Mutating a nanobody against a Paenibacillus PqqD family protein

The target is a PqqD family protein from Paenibacillus: MLSNVVYSKNISWTLLSDSMFVFDEITNKMYLFKGLSRDFWLLIQNNSNISDVIKKLAETNNVEYTFMENKVVQITNKLVKKNLLIWS

The starting nanobody, numbered straight along its chain like the target, is: QVQLQESGGGLVQPGGSLRLSCAASGRISSNDYMSWFRQAPGKEREFVATAKGEDGSTFYADSVQGRFTVSRDNAKNTVYLQMNSLKPEDTAVYYCAIARPKYDDEADVYWGQGTQVTVSS

Backbone model:
Amino acid sequence: MLSNVVYSKNISWTLLSDSMFVFDEITNKMYLFKGLSRDFWLLIQNNSNISDVIKKLAETNNVEYTFMENKVVQITNKLVKKNLLIWS
Amino acid sequence: QVQLQESGGGLVQPGGSLRLSCAASGRISSNDYMSWFRQAPGKEREFVATAKGEDGSTFYADSVQGRFTVSRDNAKNTVYLQMNSLKPEDTAVYYCAIARPKYDDEADVYWGQGTQVTVSS
Repeated sequence: MLSNVVYSKNISWTLLSDSMFVFDEITNKMYLFKGLSRDFWLLIQNNSNISDVIKKLAETNNVEYTFMENKVVQITNKLVKKNLLIWS
Repeated sequence: QVQLQESGGGLVQPGGSLRLSCAASGRISSNDYMSWFRQAPGKEREFVATAKGEDGSTFYADSVQGRFTVSRDNAKNTVYLQMNSLKPEDTAVYYCAIARPKYDDEADVYWGQGTQVTVSS
């Protein structure tokens, strides 16, 4: 069951044109988000509920909710494993 | 394997200028982002500027916009940071970084050892 996520502490990011740097200030690791990962990351800023974010992304991209849900669940699990997001 | 070496740091008066260089060894592609970060004493490392390799786009932190210019010389595998109108708040160790895109929004990131910039009246 999907729930809520929030940004991990000490994570900063910088928008580029079609991508963004995501920087972990504790480990000094850096990530480069593009496409869906970038859009997902930015939407969490204003809405921690993953189901609401999936709905918004599906609407924006003109795809079915279940298709977008599969993509977002994979991204969410990956970002939580990297300690960039936290389940809340 | 990419190794980075910064140079050009030093002591400068407020209002002065410095030019930092970062030479990369190993292969650098047009898809790599060559970036500058900085870290002041007691603070976390923060983004300064980046040059996107493929289309030549540049991006800057708000605090340096209009004063700093990032550029790259692909023939020399070198990125530069021209710093003008320097302020005491720009005092920091400046780090070069290369972010090499990978699949699935990941990047390999390579850091230099840093070069000290001190702006003091």

All structures here are predicted, and every effect comes from comparing computed interfaces rather than from measurement.

Is the Val109Trp candidate a predicted improvement over the starting nanobody, our first reference? No, it is a large step backward. Val109, in the binder's CDR3 loop, rests against target Met30. With tryptophan the complex cannot be placed reliably, so we can only infer that the ring is too bulky for this spot.

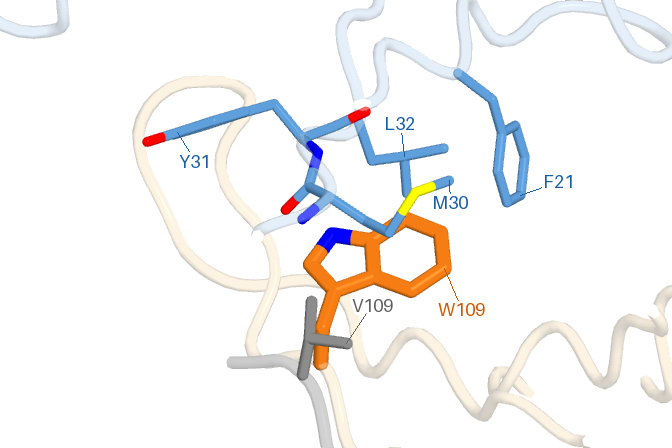
Val109Trp near target Phe21, Met30, Tyr31 and Leu32, with the old side chain gray, the new one orange and target residues blue. In every panel, a dashed line is a polar contact in that particular model; the text goes by what most predictions agree on, which may be fewer bonds.

Suppose we can afford only mutations that improve predicted binding. Does Ser35Arg qualify? It doesn't; binding goes down. The binder's CDR1 serine just grazes target Phe21, whereas arginine lies against Phe21 and Met30. Binder Trp111 also reaches Met30, but binder Phe47 and Thr50 lose Phe21, and Arg45 loses target Phe23. A long, charged side chain probably disrupts this hydrophobic packing.

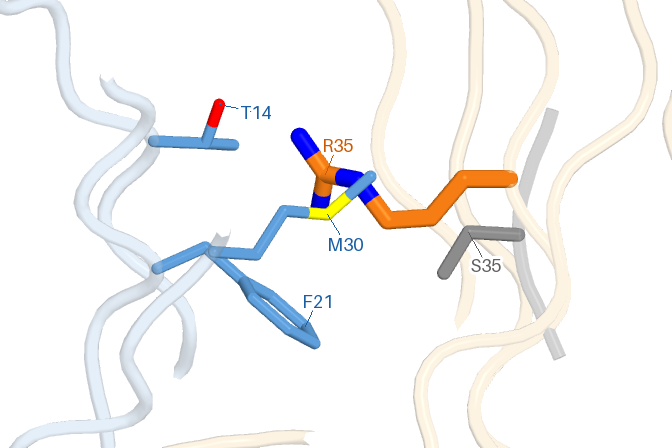
Ser35Arg with target Thr14, Phe21 and Met30.

Weaker or stronger: the binder with Tyr33Asp/Ala99Gly? Much weaker, by prediction. In the reference, CDR1 Tyr33 covers target Leu16, Phe21 and Leu32, and CDR3 Ala99 touches Phe21. The candidate has no dependable modelled arrangement. Both mutations remove nonpolar surface, a plausible cause, though we cannot divide the blame.

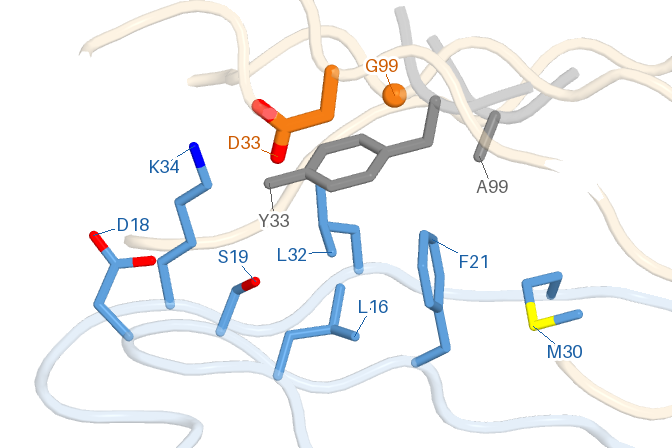
Tyr33Asp/Ala99Gly with target residues including Leu16, Phe21, Met30 and Leu32.

Might Tyr103Gly be expected to bind more poorly? No; it should bind better, and it becomes the reference. Neither residue at this CDR3 position touches the target consistently, so contacts do not explain the gain. Glycine may let the loop bend more comfortably.

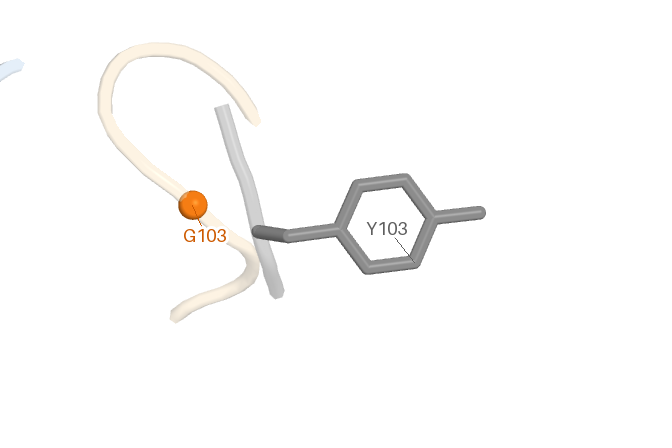
Tyr103Gly, with no target residue near enough to draw.

Does Asp105Glu improve on this new reference? No, predicted binding is on par, and we keep aspartate. In the reference, CDR3 Asp105 leans on target Phe33. Glutamate does too, adding a backbone hydrogen bond to target Leu32, a hydrogen bond to Ser37 and a salt bridge to Lys78. Such polar contacts may do little more than repay the cost of shedding water.

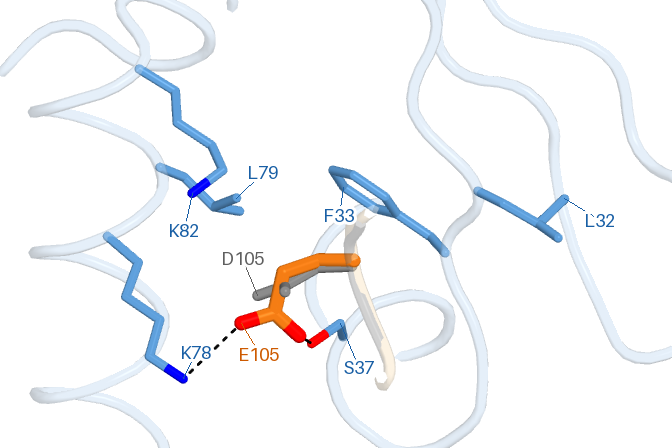
Asp105Glu with target Leu32, Phe33, Ser37, Lys78 and Lys82.

If only predicted gains earn a place, does Gly103Ile/Glu106Tyr qualify? It doesn't; binding drops sharply. In CDR3, isoleucine reaches target Lys34, where glycine had no steady partner, and tyrosine settles on target Tyr31, giving up glutamate's salt bridge to Lys82. Binder Ala99 also loses target Phe21, and Asp105 loses Phe33. Lost flexibility, lost charge or both could be responsible.

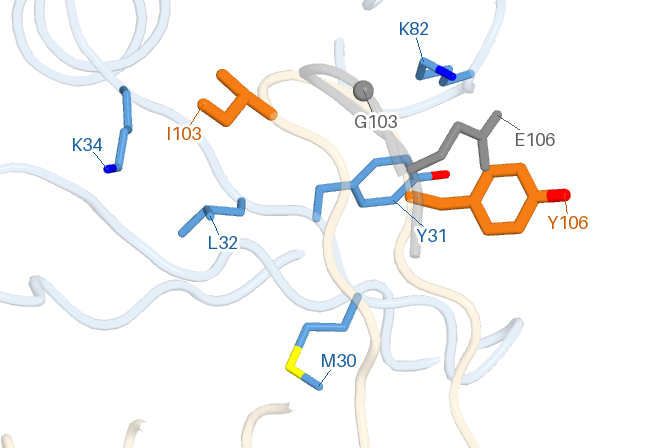
Gly103Ile/Glu106Tyr with target Tyr31, Lys34 and Lys82, the old binder overlaid on the new pose.

Is the binder with Tyr33Leu/Asp105Tyr modelled as weaker or stronger? Far weaker. Leucine holds target Phe21 and Leu32 but misses Leu16. The new tyrosine keeps target Phe33 and lies against Lys78 and Lys82, with no negative charge to offer them. Binder Lys52 gains a salt bridge to target Asp18, evidently too little to compensate. Either mutation could be the costly one.

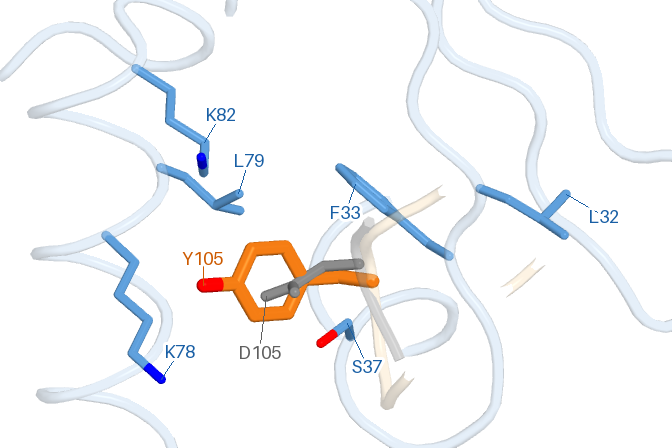
Asp105Tyr with target Leu32, Phe33, Lys78 and Lys82.

Should we expect poorer binding from Ala107Leu/Asp108Lys? No; it should bind better, and both CDR3 mutations join the reference. Alanine only brushes target Met30. Leucine nestles among target Phe21, Met30, Tyr31 and Leu32, and its backbone hydrogen-bonds to that of Met30. Meanwhile binder Ala99 shifts from Phe21 to Met30, and Pro101 leaves Leu32. Position 108 has no steady partner either way. Better hydrophobic filling is an attractive explanation, but neither mutation is tested alone.

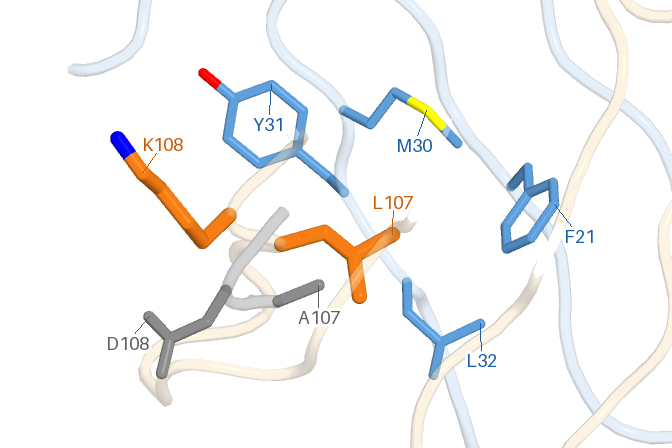
Ala107Leu/Asp108Lys with target Phe21, Met30, Tyr31 and Leu32.

Is Glu54Ala an improvement in the prediction? No, it is level with the reference, and glutamate stays. This CDR2 position makes no lasting contact with either side chain, so its charge seems to matter little.

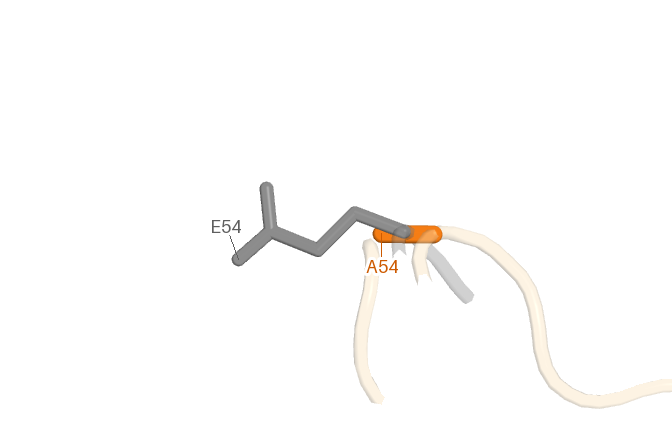
Glu54Ala, with no target residue within drawing distance.

On a budget that covers only predicted gains, does Asp104Gly make the cut? It doesn't; binding is flat. CDR3 Asp104 forms salt bridges with Lys78 and Lys82 on a target helix. Glycine loses them, and binder Glu106 also parts from Lys82. These bridges appear dispensable, perhaps because water competes well for the charges.

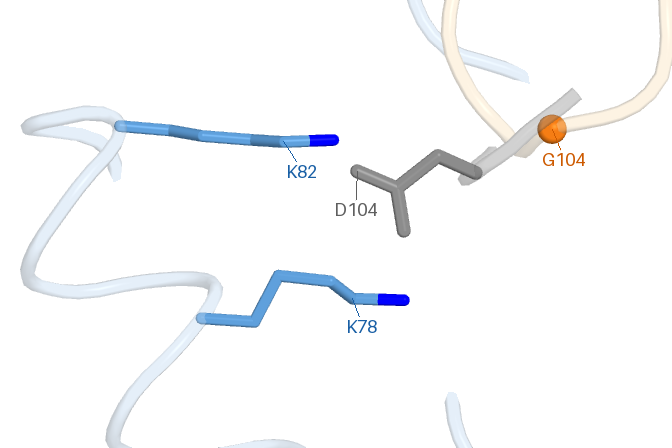
Asp104Gly with target Lys78 and Lys82.

Weaker or stronger with Tyr33Trp? Neither, as computed, so tyrosine remains. Tryptophan still covers target Leu16 and Phe21, though it lets go of Leu32. Another large aromatic ring apparently serves about as well.

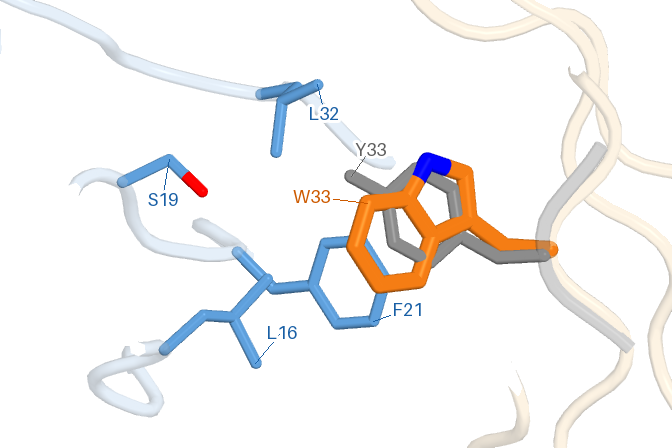
Tyr33Trp with target Leu16, Ser19, Phe21 and Leu32.

Might Tyr33Asn/Asp105Ser be expected to bind more poorly? Yes, much poorer binding is expected. Asparagine retains target Phe21 but loses Leu16 and Leu32. Serine preserves the backbone hydrogen bond to target Leu32 and the contact with Phe33, both made by Asp105 in the current reference, but drops the salt bridge to Lys78. This candidate alone cannot tell us which loss matters.

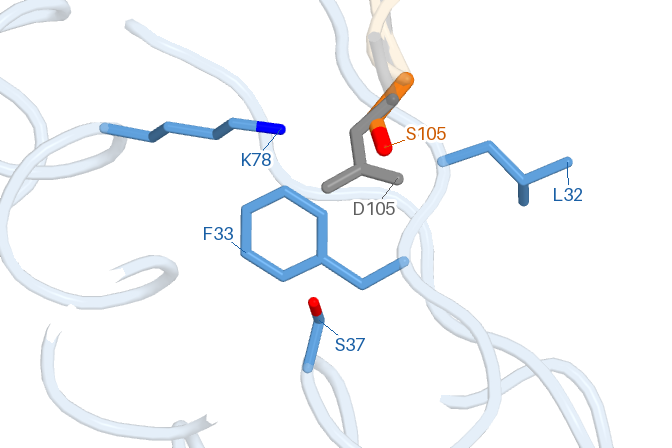
Asp105Ser, as part of the double mutation, with target Leu32, Phe33, Ser37 and Lys78.

Is Asp105Ser by itself a predicted improvement? No, it is on par, and is not kept. Serine again gives up target Lys78 while holding Leu32 and Phe33. That points to Tyr33Asn as the main cause of the previous loss, presumably because a small polar side chain covers the hydrophobic patch poorly.

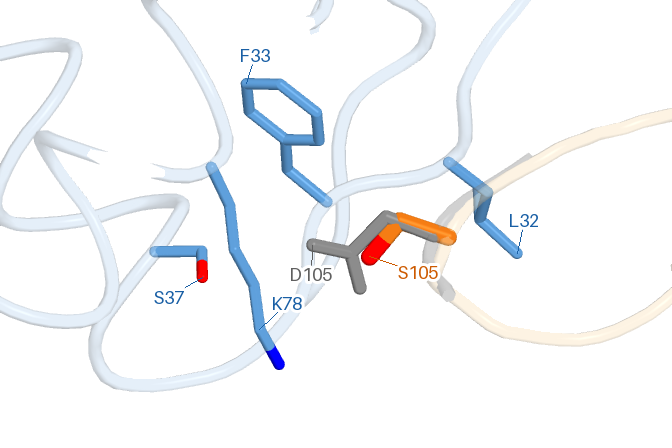
Asp105Ser alone, with target Leu32, Phe33, Ser37 and Lys78.

We are still paying only for predicted gains. Does Tyr33Phe/Leu107Phe qualify? It doesn't; binding falls steeply. Phe33 of the binder has none of tyrosine's steady contacts. Phe107 keeps its packing and backbone bond with target Met30 but loses Phe21, Tyr31 and Leu32. Binder Ala99 also leaves Met30, and Trp111 leaves target Asn28. The rigid ring may not fit where leucine does, although the missing tyrosine hydroxyl could also matter.

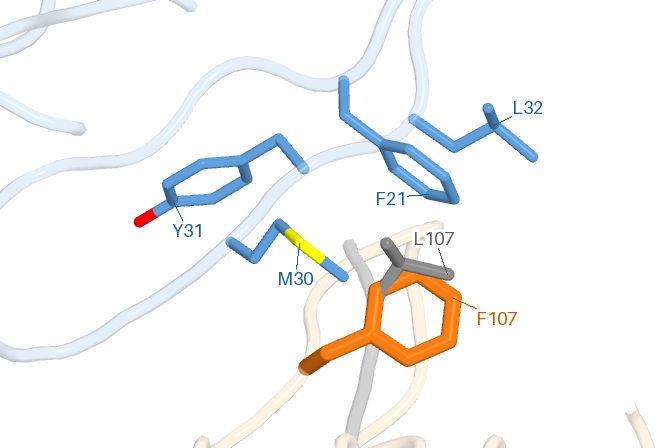
Leu107Phe with target Phe21, Met30, Tyr31 and Leu32.

Does Ser35Lys make predicted binding weaker or stronger? Weaker. Like arginine, lysine extends beyond serine's reach to lie on target Phe21 and Met30, and again binder Phe47 and Thr50 lose Phe21. The repetition suggests that a long, positive side chain here crowds out better partners.

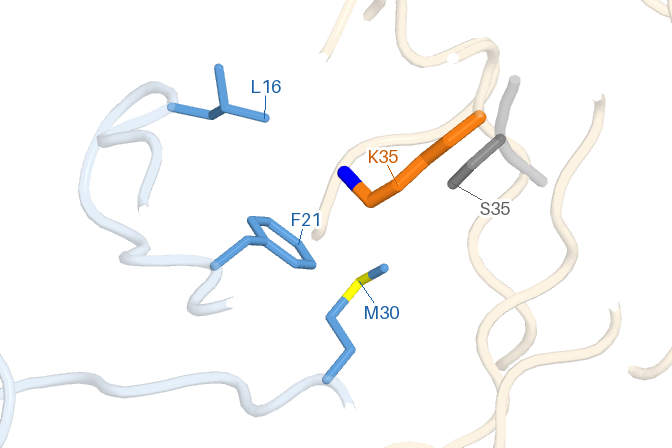
Ser35Lys with target Leu16, Phe21 and Met30.

Would we expect Phe59Trp to bind more poorly? No; binding should be similar, and the reference stands. CDR2 Phe59 sits against Leu16 and Ser17 in a target loop. Tryptophan keeps Leu16 and hydrogen-bonds to Ser17 instead, seemingly an even trade.

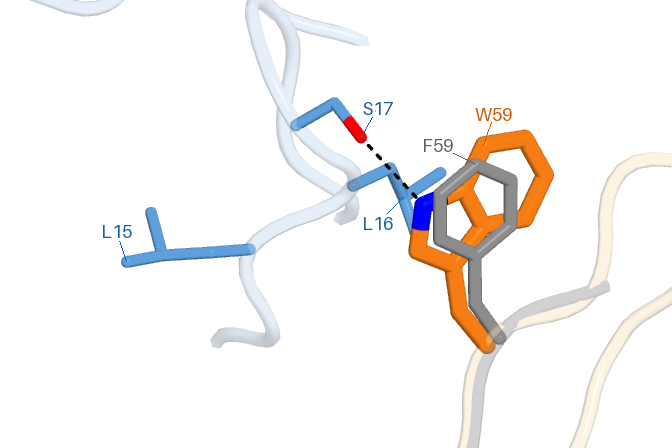
Phe59Trp with target Leu15, Leu16 and Ser17.

Does Thr50Phe/Ala99His improve on the reference? No, it is a large predicted setback. In CDR2, phenylalanine adds target Leu16 to threonine's contact with Phe21, while histidine in CDR3 touches Met30 as alanine does. But binder Tyr33 loses Leu16, Phe47 loses Phe21 and Phe59 loses Ser17. Added bulk at one or both sites probably displaces these neighbors.

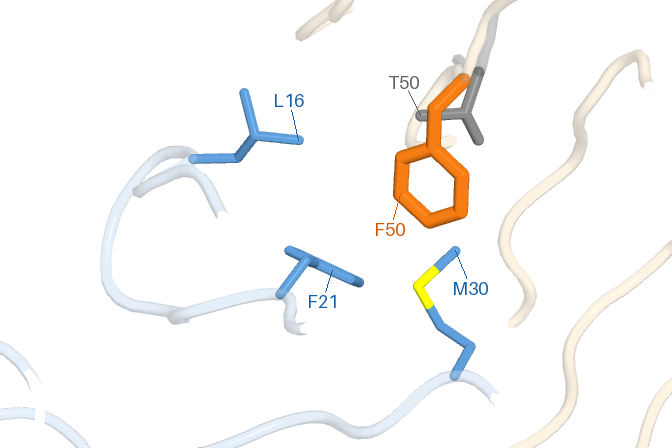
Thr50Phe with target Leu16, Phe21 and Met30, the old binder overlaid on the new pose.

With room only for predicted gains, does Lys102Thr qualify? It qualifies; binding goes up, and it becomes the reference. Neither side chain at this CDR3 position steadily touches the target, but target Lys82 exchanges its salt bridge with binder Glu106 for one with Asp105. The effect looks indirect, perhaps through loop shape or less positive charge approaching the target's lysines.

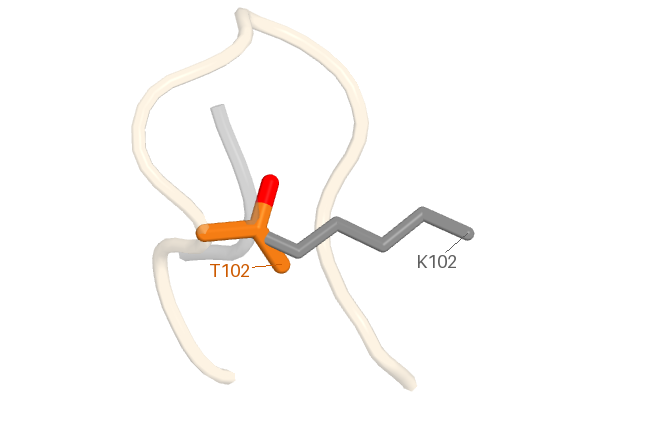
Lys102Thr, with no target residue close enough to show.

The best design therefore carries Lys102Thr/Tyr103Gly/Ala107Leu/Asp108Lys, all in CDR3. It is predicted to bind far better than the start, with a confidently modelled interface.

Its sequence is: QVQLQESGGGLVQPGGSLRLSCAASGRISSNDYMSWFRQAPGKEREFVATAKGEDGSTFYADSVQGRFTVSRDNAKNTVYLQMNSLKPEDTAVYYCAIARPTGDDELKVYWGQGTQVTVSS

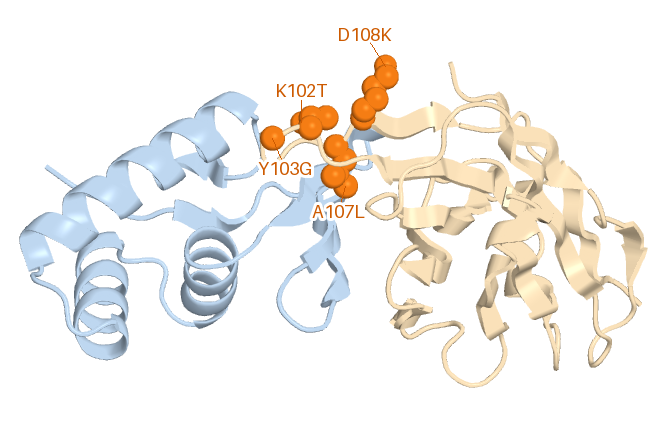
The final complex, target pale blue and binder pale orange, with side chains that differ from the start as orange spheres.

What does this target want from a binder? The predictions favor close hydrophobic cover of its strand residues Phe21, Phe23, Met30 and Leu32, and of nearby Leu16. On the binder, that means tyrosine or tryptophan at 33, an aromatic ring at 59, and leucine at 107, adopted together with Lys108. Framework Phe37, Arg45, Phe47 and Trp111 complete the surface, though they are never varied. Backbone hydrogen bonds from binder positions 105 and 107 hold the target's Leu32 and Met30.

The predictions also favor threonine at binder position 102 and glycine at 103, despite their lack of steady contacts. Salt bridges to target Lys78 and Lys82 look negotiable, since binder position 104 accepts glycine and 105 accepts serine or glutamate. Avoid long positive side chains at binder position 35, tryptophan at 109 and small polar residues at 33. Be wary of extra bulk at 50, 99 and 107, although that evidence comes only from paired mutations.